The target is a Gfo/Idh/MocA family oxidoreductase from Bacillota, possibly a single domain of it. The site is an acidic helix and loop, together with neighbouring helix ends and strands.

Target sequence: MKKLNWGMLGTGWIAHEMGEALKRVNGEIYACCATSMESAEKYAEEFDVKNAYGSADEMFDDENIDIVYIATPHNSHYEFLMKALQSGKHVFCEKAITVNDTQLEEAVKLAKKRILLFVTA

Starting nanobody (VHH): QVQLVETGGGLVQTGGSLRLSCKASGRDFDIYIVGWFRQAPGKERDFVAKISRAGYRTTYADSVKGRFTISRDNASNMVYLLMNNLKPEDTAVYYCAAYIALGFGYRPDEDNYYWGQGTQVTVSS

This is the structural model for those sequences.
């Protein structure tokens, strides 16, 4: 299996747990972002991430990212799910995805249209 | 799918400037990476510049760095190439082209990009 370039969306506790899990399976943490560059840089130093971004929009603009892990607060999941899929990224979302049935249907349609994976834990 | 039309070509003296425009029609222009290419008579098509979907990243051929600037305005479906300090060797037909990149390396070969019809730039001595 080819190594995947992960983009970590968020740098809190969930992102730390996922960062440790990815390291155990030789997953590459290629990029991370947070609402501040300072927070993104701290995470990048801890997990040897090459590309730290101060905004999600800038991270989604990086065409070398294969898959995005959504580790932000639940109220932002739908927004970031749709943006990541629209930017051509596969998505892995933390286990407690918080979208309504209409939002989930829209996300699934977009993922199928773009031949993208959308996975929840 | 996207359709692209280039404008702004013409005749200019060495040292002069031109701004090329690439107007896109179709849905979802902001999902495309867009580039400029050029082809002089009897030569292969050469990469000139490209700009990422939201414009945070630009890439230039070495021959145009510092002289050319690519930009985009997604609200108006436009990509621009500002060409300063033009030289006779910049003479070519200039094309804009667009493609989508997906994760796991899914992107089309250059021949399968969406291509414009091209605009002639001629730089006289």
């Amino acid at each position: 299996m080819k190594k995947l370039n992960w983009g970590m969306l968020g740098t809190g506790w969930i992102a730390h747990e996922m960062g440790e899990a990815l390291k155990r399976v030789n997953g590459e943490i290629y990029a991370c972002c947070a609402t501040s560059m300072e927070s993104a840089e701290k995470y990048a130093e801890e997990f040897d991430v090459k590309n730290a971004y101060g905004s999600a929009d800038e991270m989604f603009d990086d065409e070398n990212i294969d898959i995005v892990y959504i580790a932000t607060p639940h109220n932002s999941h739908y927004e970031f799910l749709m943006k990541a899929l629209q930017s051509g990224k596969h998505v892995f979302c933390e286990k407690a995805i918080t979208v309504n049935d209409t939002q989930l249907e829209e996300a699934v349609k977009l993922a199928k249209k773009r031949i993208l994976l959308f996975v929840t834990a | 799918q996207v359709q692209l039309v280039e404008t702004g070509g013409g005749l200019v003296q060495t040292g002069g400037s031109l701004r090329l425009s690439c107007k896109a029609s179709g849905r979802d222009f902001d999902i495309y990476i867009v580039g400029w290419f050029r082809q002089a008579p009897g030569k292969e098509r050469d990469f000139v510049a490209k700009i990422s979907r939201a414009g945070y990243r630009t890439t230039y051929a070495d021959s145009v760095k510092g002289r050319f600037t690519i930009s985009r305005d997604n609200a108006s479906n436009m990509v621009y190439l500002l060409m300063n300090n033009l030289k006779p060797e910049d003479t070519a037909v200039y094309y804009c082209a667009a493609y989508i990149a997906l994760g796991f390396g899914y992107r089309p070969d250059e021949d399968n990009y969406y291509w414009g019809q091209g605009t002639q730039v001629t730089v006289s001595s």

Numbering is sequential along each chain and follows no antibody scheme. All structures and binding outcomes here are computational predictions, not assay results.

## Candidate 1: G103→N + G105→V

In the binder's CDR3, G103 made a backbone hydrogen bond with target G88, and G105 grazed target D66. This variant was predicted to bind far worse than the start. It had no reliable pose, so contacts could not explain why.

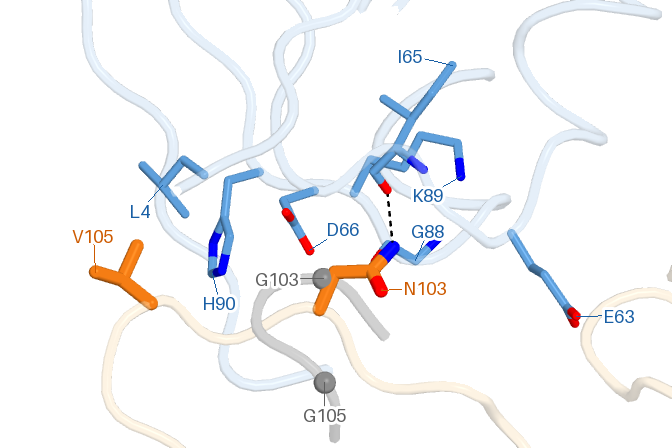
G103→N + G105→V near target D66 and G88, with old side chains gray, new ones orange and target residues blue. In every panel, a dashed line is a polar contact in that particular model; the description keeps to bonds found in a majority of the models.

## Candidate 2: L102→R + F104→R

Binder L102 lay against target G88 and L116, and F104 against target L4, D66 and H90. Predicted affinity rose, making this the running best. R104 formed a salt bridge with target D66, while R102 only brushed G88. Pairing with the acidic loop may have outweighed the lost packing, though neither edit was tested alone.

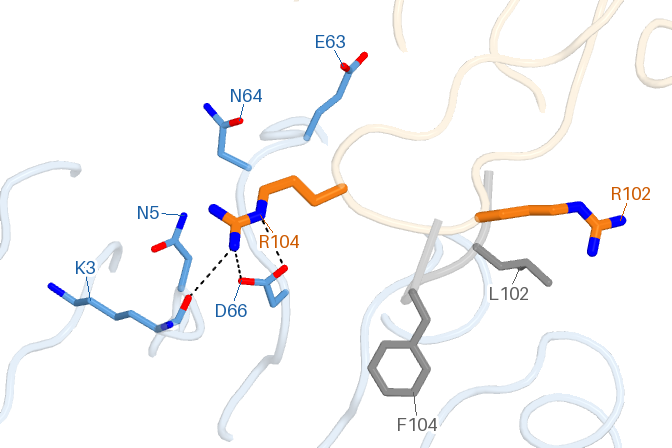
L102→R + F104→R near target N64 and D66, with the old binder laid onto the new pose.

## Candidate 3: Y56→K + R57→S + R104→S

Binder Y56 rested on target D57, E58 and D61, while R57 and R104 formed salt bridges with target D62 and D66. The model suggested far lower affinity than the running best's and gave no dependable pose. Removing a ring and two salt bridges together may have cost too much.

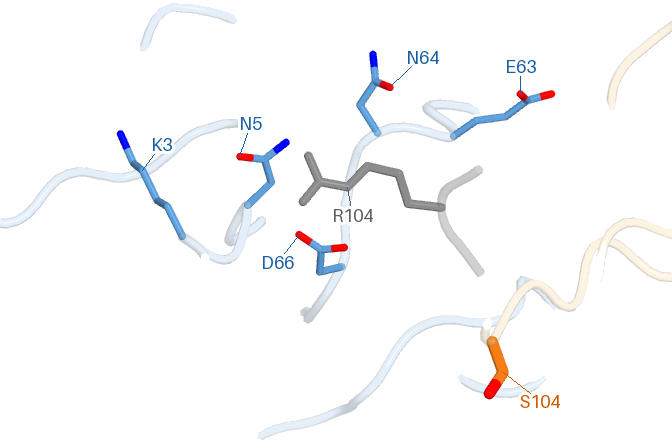
R104→S near target N64 and D66, with the variant laid onto the earlier pose.

## Candidate 4: A101→G + R104→F

Binder A101 lightly touched target S87, G88 and R114, and R104 paired with target D66. The prediction was a far poorer binder than the running best. The pose shifted, G101 made no lasting contact, and F104 settled on target S87, G88 and R114. Phenylalanine thus missed its original place, perhaps because glycine loosened the loop.

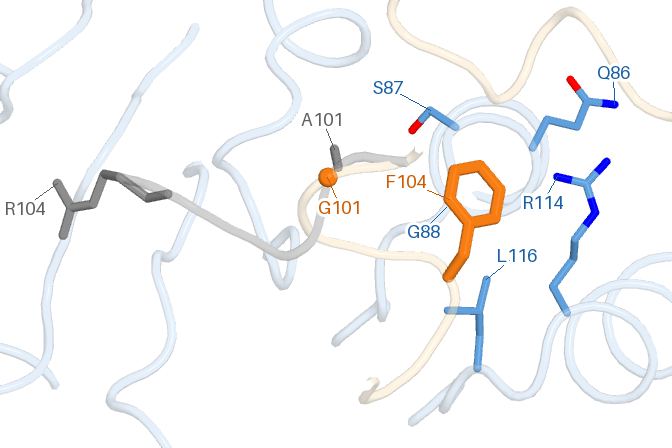
A101→G + R104→F near target S87, G88 and R114, with the old binder laid onto the new pose.

## Candidate 5: Y56→K + I100→Y + R104→S

Binder Y56 covered the target's acidic helix, I100 touched target R114, and R104 paired with target D66. The edits badly hurt predicted binding, and no clear pose emerged. Lysine's charge may be a poor substitute for tyrosine's broad face, even beside acids, but that edit was not isolated.

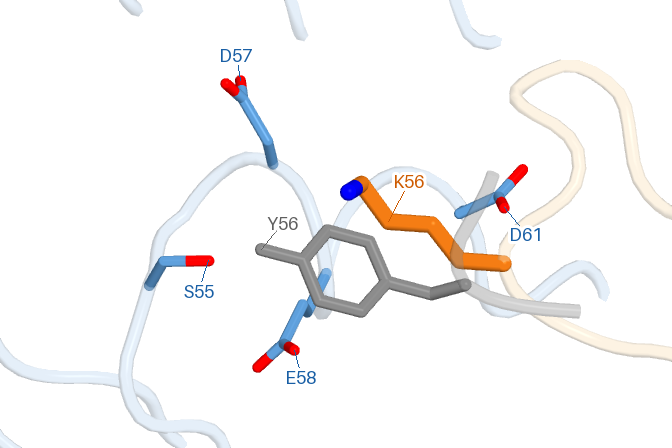
Y56→K near target D57, E58 and D61.

## Candidate 6: R53→H + R102→Y

Binder R53 lay along target Q86 and S87 and hydrogen-bonded to D61 and the K83 backbone; R102 skimmed target G88. The edits rendered the modelled binder far less sticky. H53 bonded to the target's F60 backbone instead of K83, and Y102 met target G88 and L116. These plausible contacts did not explain the drop.

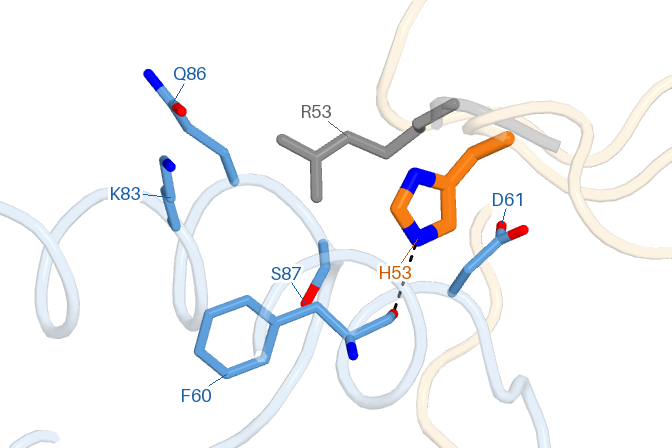
R53→H near target F60, D61, K83 and S87.

## Candidate 7: R53→H + G55→E

Binder R53 and G55 both held target D61 through their backbones. This variant was predicted to bind far worse, with no trustworthy pose. Glutamate might repel the target's D61 or distort the CDR2 turn around it, although histidine could also have been responsible.

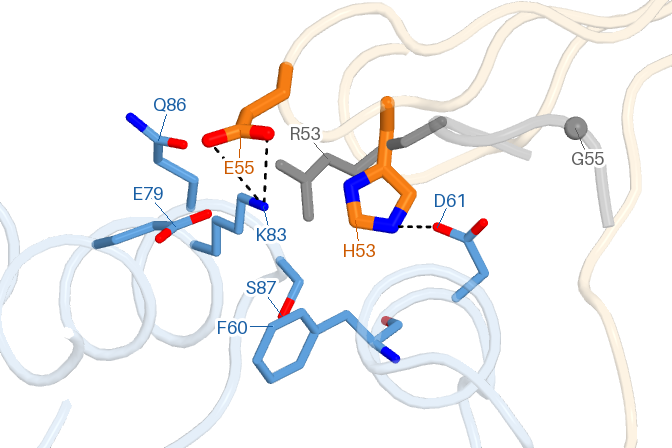
R53→H + G55→E near target D61, K83 and S87.

## Candidate 8: R53→M + G103→P + R104→S

Binder R53 reached target D61, K83, Q86 and S87, G103 grazed target G88, and R104 paired with target D66. Computed affinity was far higher, and this became the running best.

M53 lay against target D61 and S87, P103 nestled against target D66, H90 and L116, and the S104 backbone bonded to D66. Binder Y99 and R102 gained hydrogen bonds to target E63 and the R114 backbone, respectively. Proline may have stiffened the loop while adding packing, though credit belongs to the set. The salt bridge from position 104 was evidently dispensable here.

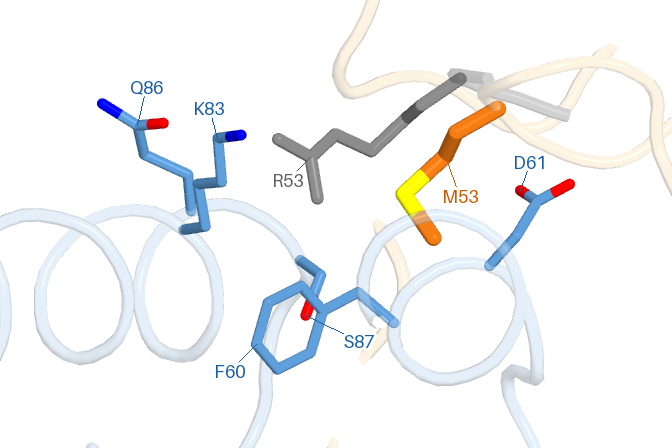
R53→M near target D61 and S87.

## Candidate 9: Y99→E + R102→W

Binder Y99 bonded to target E63, and R102 to the backbone of target R114 despite their like charges. The model put affinity far below the new running best's. W102 leaned on target R114 and I115, but E99 made no stable contact, and binder I33 and K50 lost hold of target E63. An added acid may have disrupted the cluster around that glutamate.

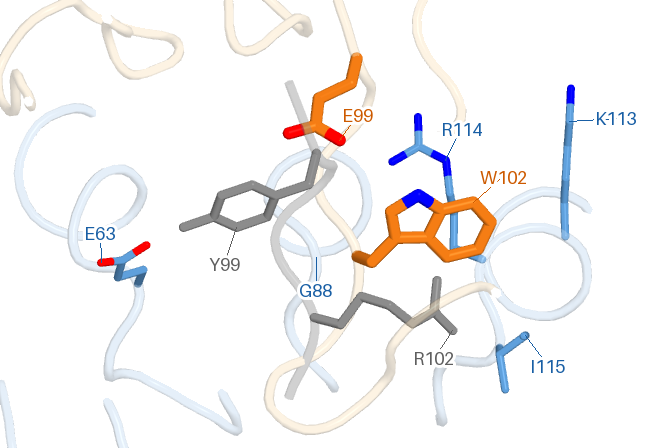
Y99→E + R102→W near target E63, R114 and I115.

## Candidate 10: M53→P + S104→P

The backbones of binder M53 and S104 bonded to target D61 and D66, respectively. The result was a far poorer predicted binder with no reliable pose. Proline lacks an amide hydrogen, so it probably could not keep either bond.

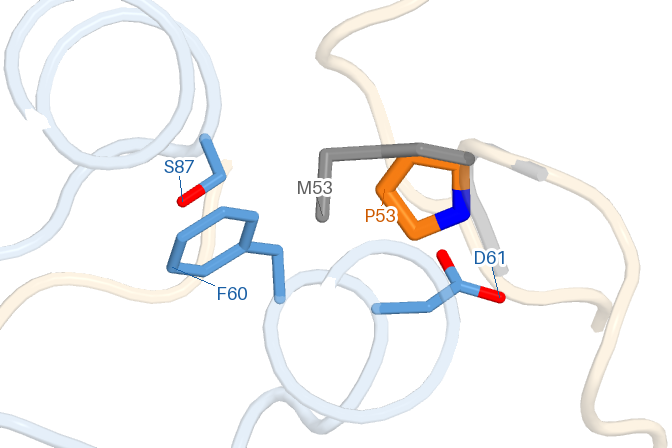
M53→P near target F60, D61 and S87.

## Candidate 11: M53→R + A101→W + R102→L

Binder M53 touched target D61 and S87, while A101 and R102 hydrogen-bonded to target R114. The edits hurt modelled binding severely and left the pose uncertain. R53 and L102 had both been accommodated in the starting design, making tryptophan's bulk a plausible but unproven cause.

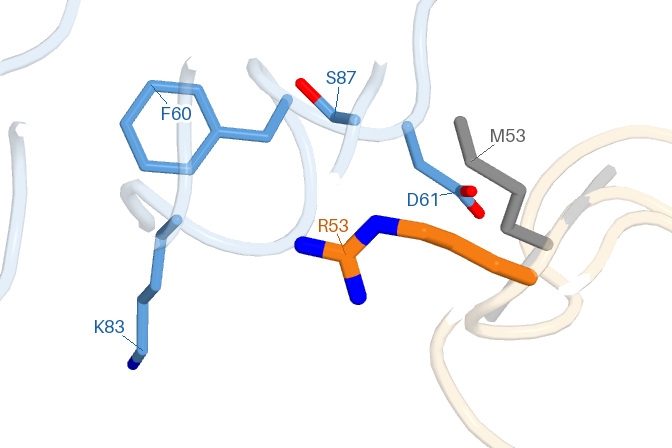
M53→R near target D61, K83 and S87.

## Candidate 12: Y56→H + P103→D

Binder Y56 sat on the target's acidic helix, and P103 on target D66, H90 and L116. These edits made the binder far less sticky in the model, which found no convincing pose. Aspartate may have been repelled by target D66, and histidine offers less packing surface than tyrosine.

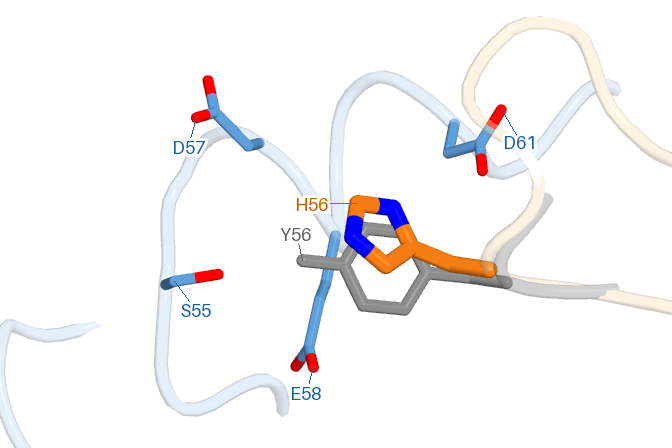
Y56→H near target D57, E58 and D61.

## Candidate 13: I33→M + G105→A + R107→S

Binder I33 touched target E63, G105 had no regular partner, and R107 engaged the target's E63 backbone and D66 side chain. The variant was predicted to bind far worse. M33 still touched target E63, but A105 and S107 made no lasting contact, and binder Y99 and R102 lost their hydrogen bonds. Losing arginine's salt bridge to D66 probably contributed.

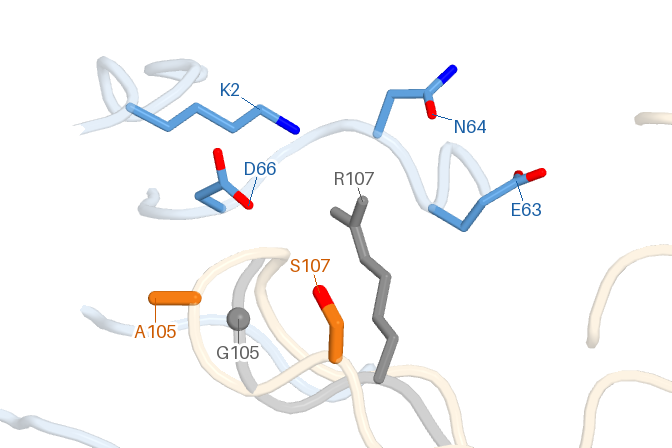
G105→A + R107→S near target E63 and D66.

## Candidate 14: K50→D + A101→Q

Binder K50 formed a salt bridge with target E63, and the A101 backbone bonded to target R114. Expected affinity was far lower. Q101 reached target F60, E63 and S87, but D50 had no stable partner, and binder I33 and Y99 let go of E63. Charge reversal, crowding by glutamine, or both may have upset this cluster.

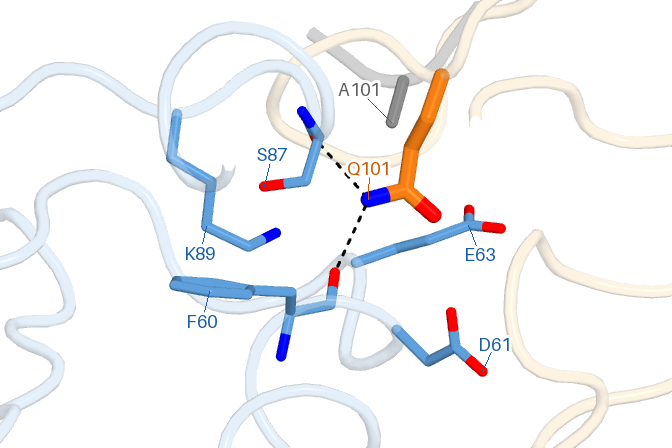
A101→Q near target F60, E63 and S87.

## Candidate 15: I31→N + A54→R

Binder I31 brushed target Q86 and R114, and A54 sat against target D61. The model left affinity about where it was, so the running best stayed. N31 remained peripheral, while R54 formed salt bridges with target D57 and D61. Binder M53 lost its contacts with D61, which may have offset the gain.

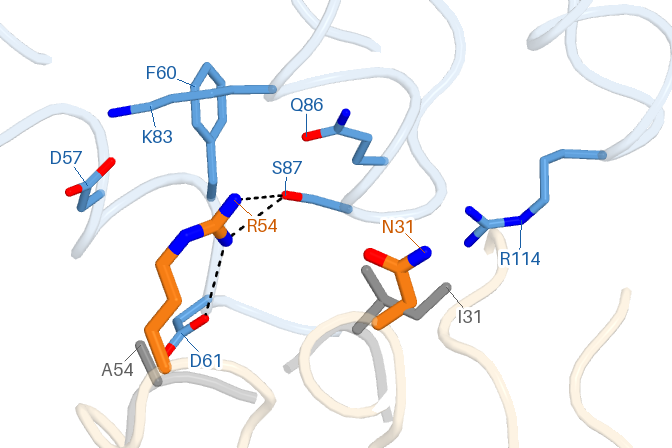
I31→N + A54→R near target D57, D61, Q86 and R114.

## The overall best

Candidate 8 was the overall best, carrying R53→M + L102→R + G103→P + F104→S relative to the start. It was predicted to bind far better than the start, with a confidently modelled interface.

Final sequence: QVQLVETGGGLVQTGGSLRLSCKASGRDFDIYIVGWFRQAPGKERDFVAKISMAGYRTTYADSVKGRFTISRDNASNMVYLLMNNLKPEDTAVYYCAAYIARPSGYRPDEDNYYWGQGTQVTVSS

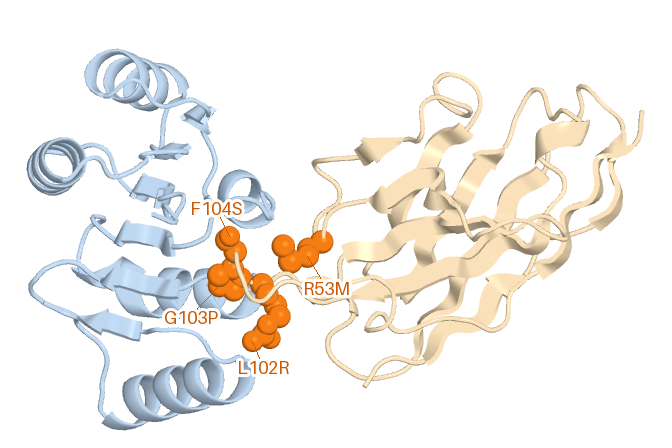
The final complex, with the target pale blue, the binder pale orange and side chains that differ from the start as orange spheres.

## What this target wants

The predictions favored a binder that grips target D61, E63 and D66. Because edits always came in groups, preferences at single positions are inferences.

In the binder's CDR2, S52 and the backbone of residues 53–56 cradled target D61. The favored design had flexible methionine at 53, glycine at 55, a broad aromatic ring at 56 and arginine at 57 to pair with target D62. Target E63 was held by the binder's nonpolar I33, positive K50 and hydrogen-bonding Y99. In CDR3, small A101 and long, polar R102 bonded to target R114, compact P103 fitted against target H90 and L116, and the S104 backbone and positive R107 held target D66.

The predictions disfavored combinations that put acids at binder positions 50, 55, 99 or 103, placed proline at 53 and 104, or replaced Y56, R57, A101 or R107. They favored preserving the network around the target's acids over adding bulk, and extra salt bridges did not guarantee a gain.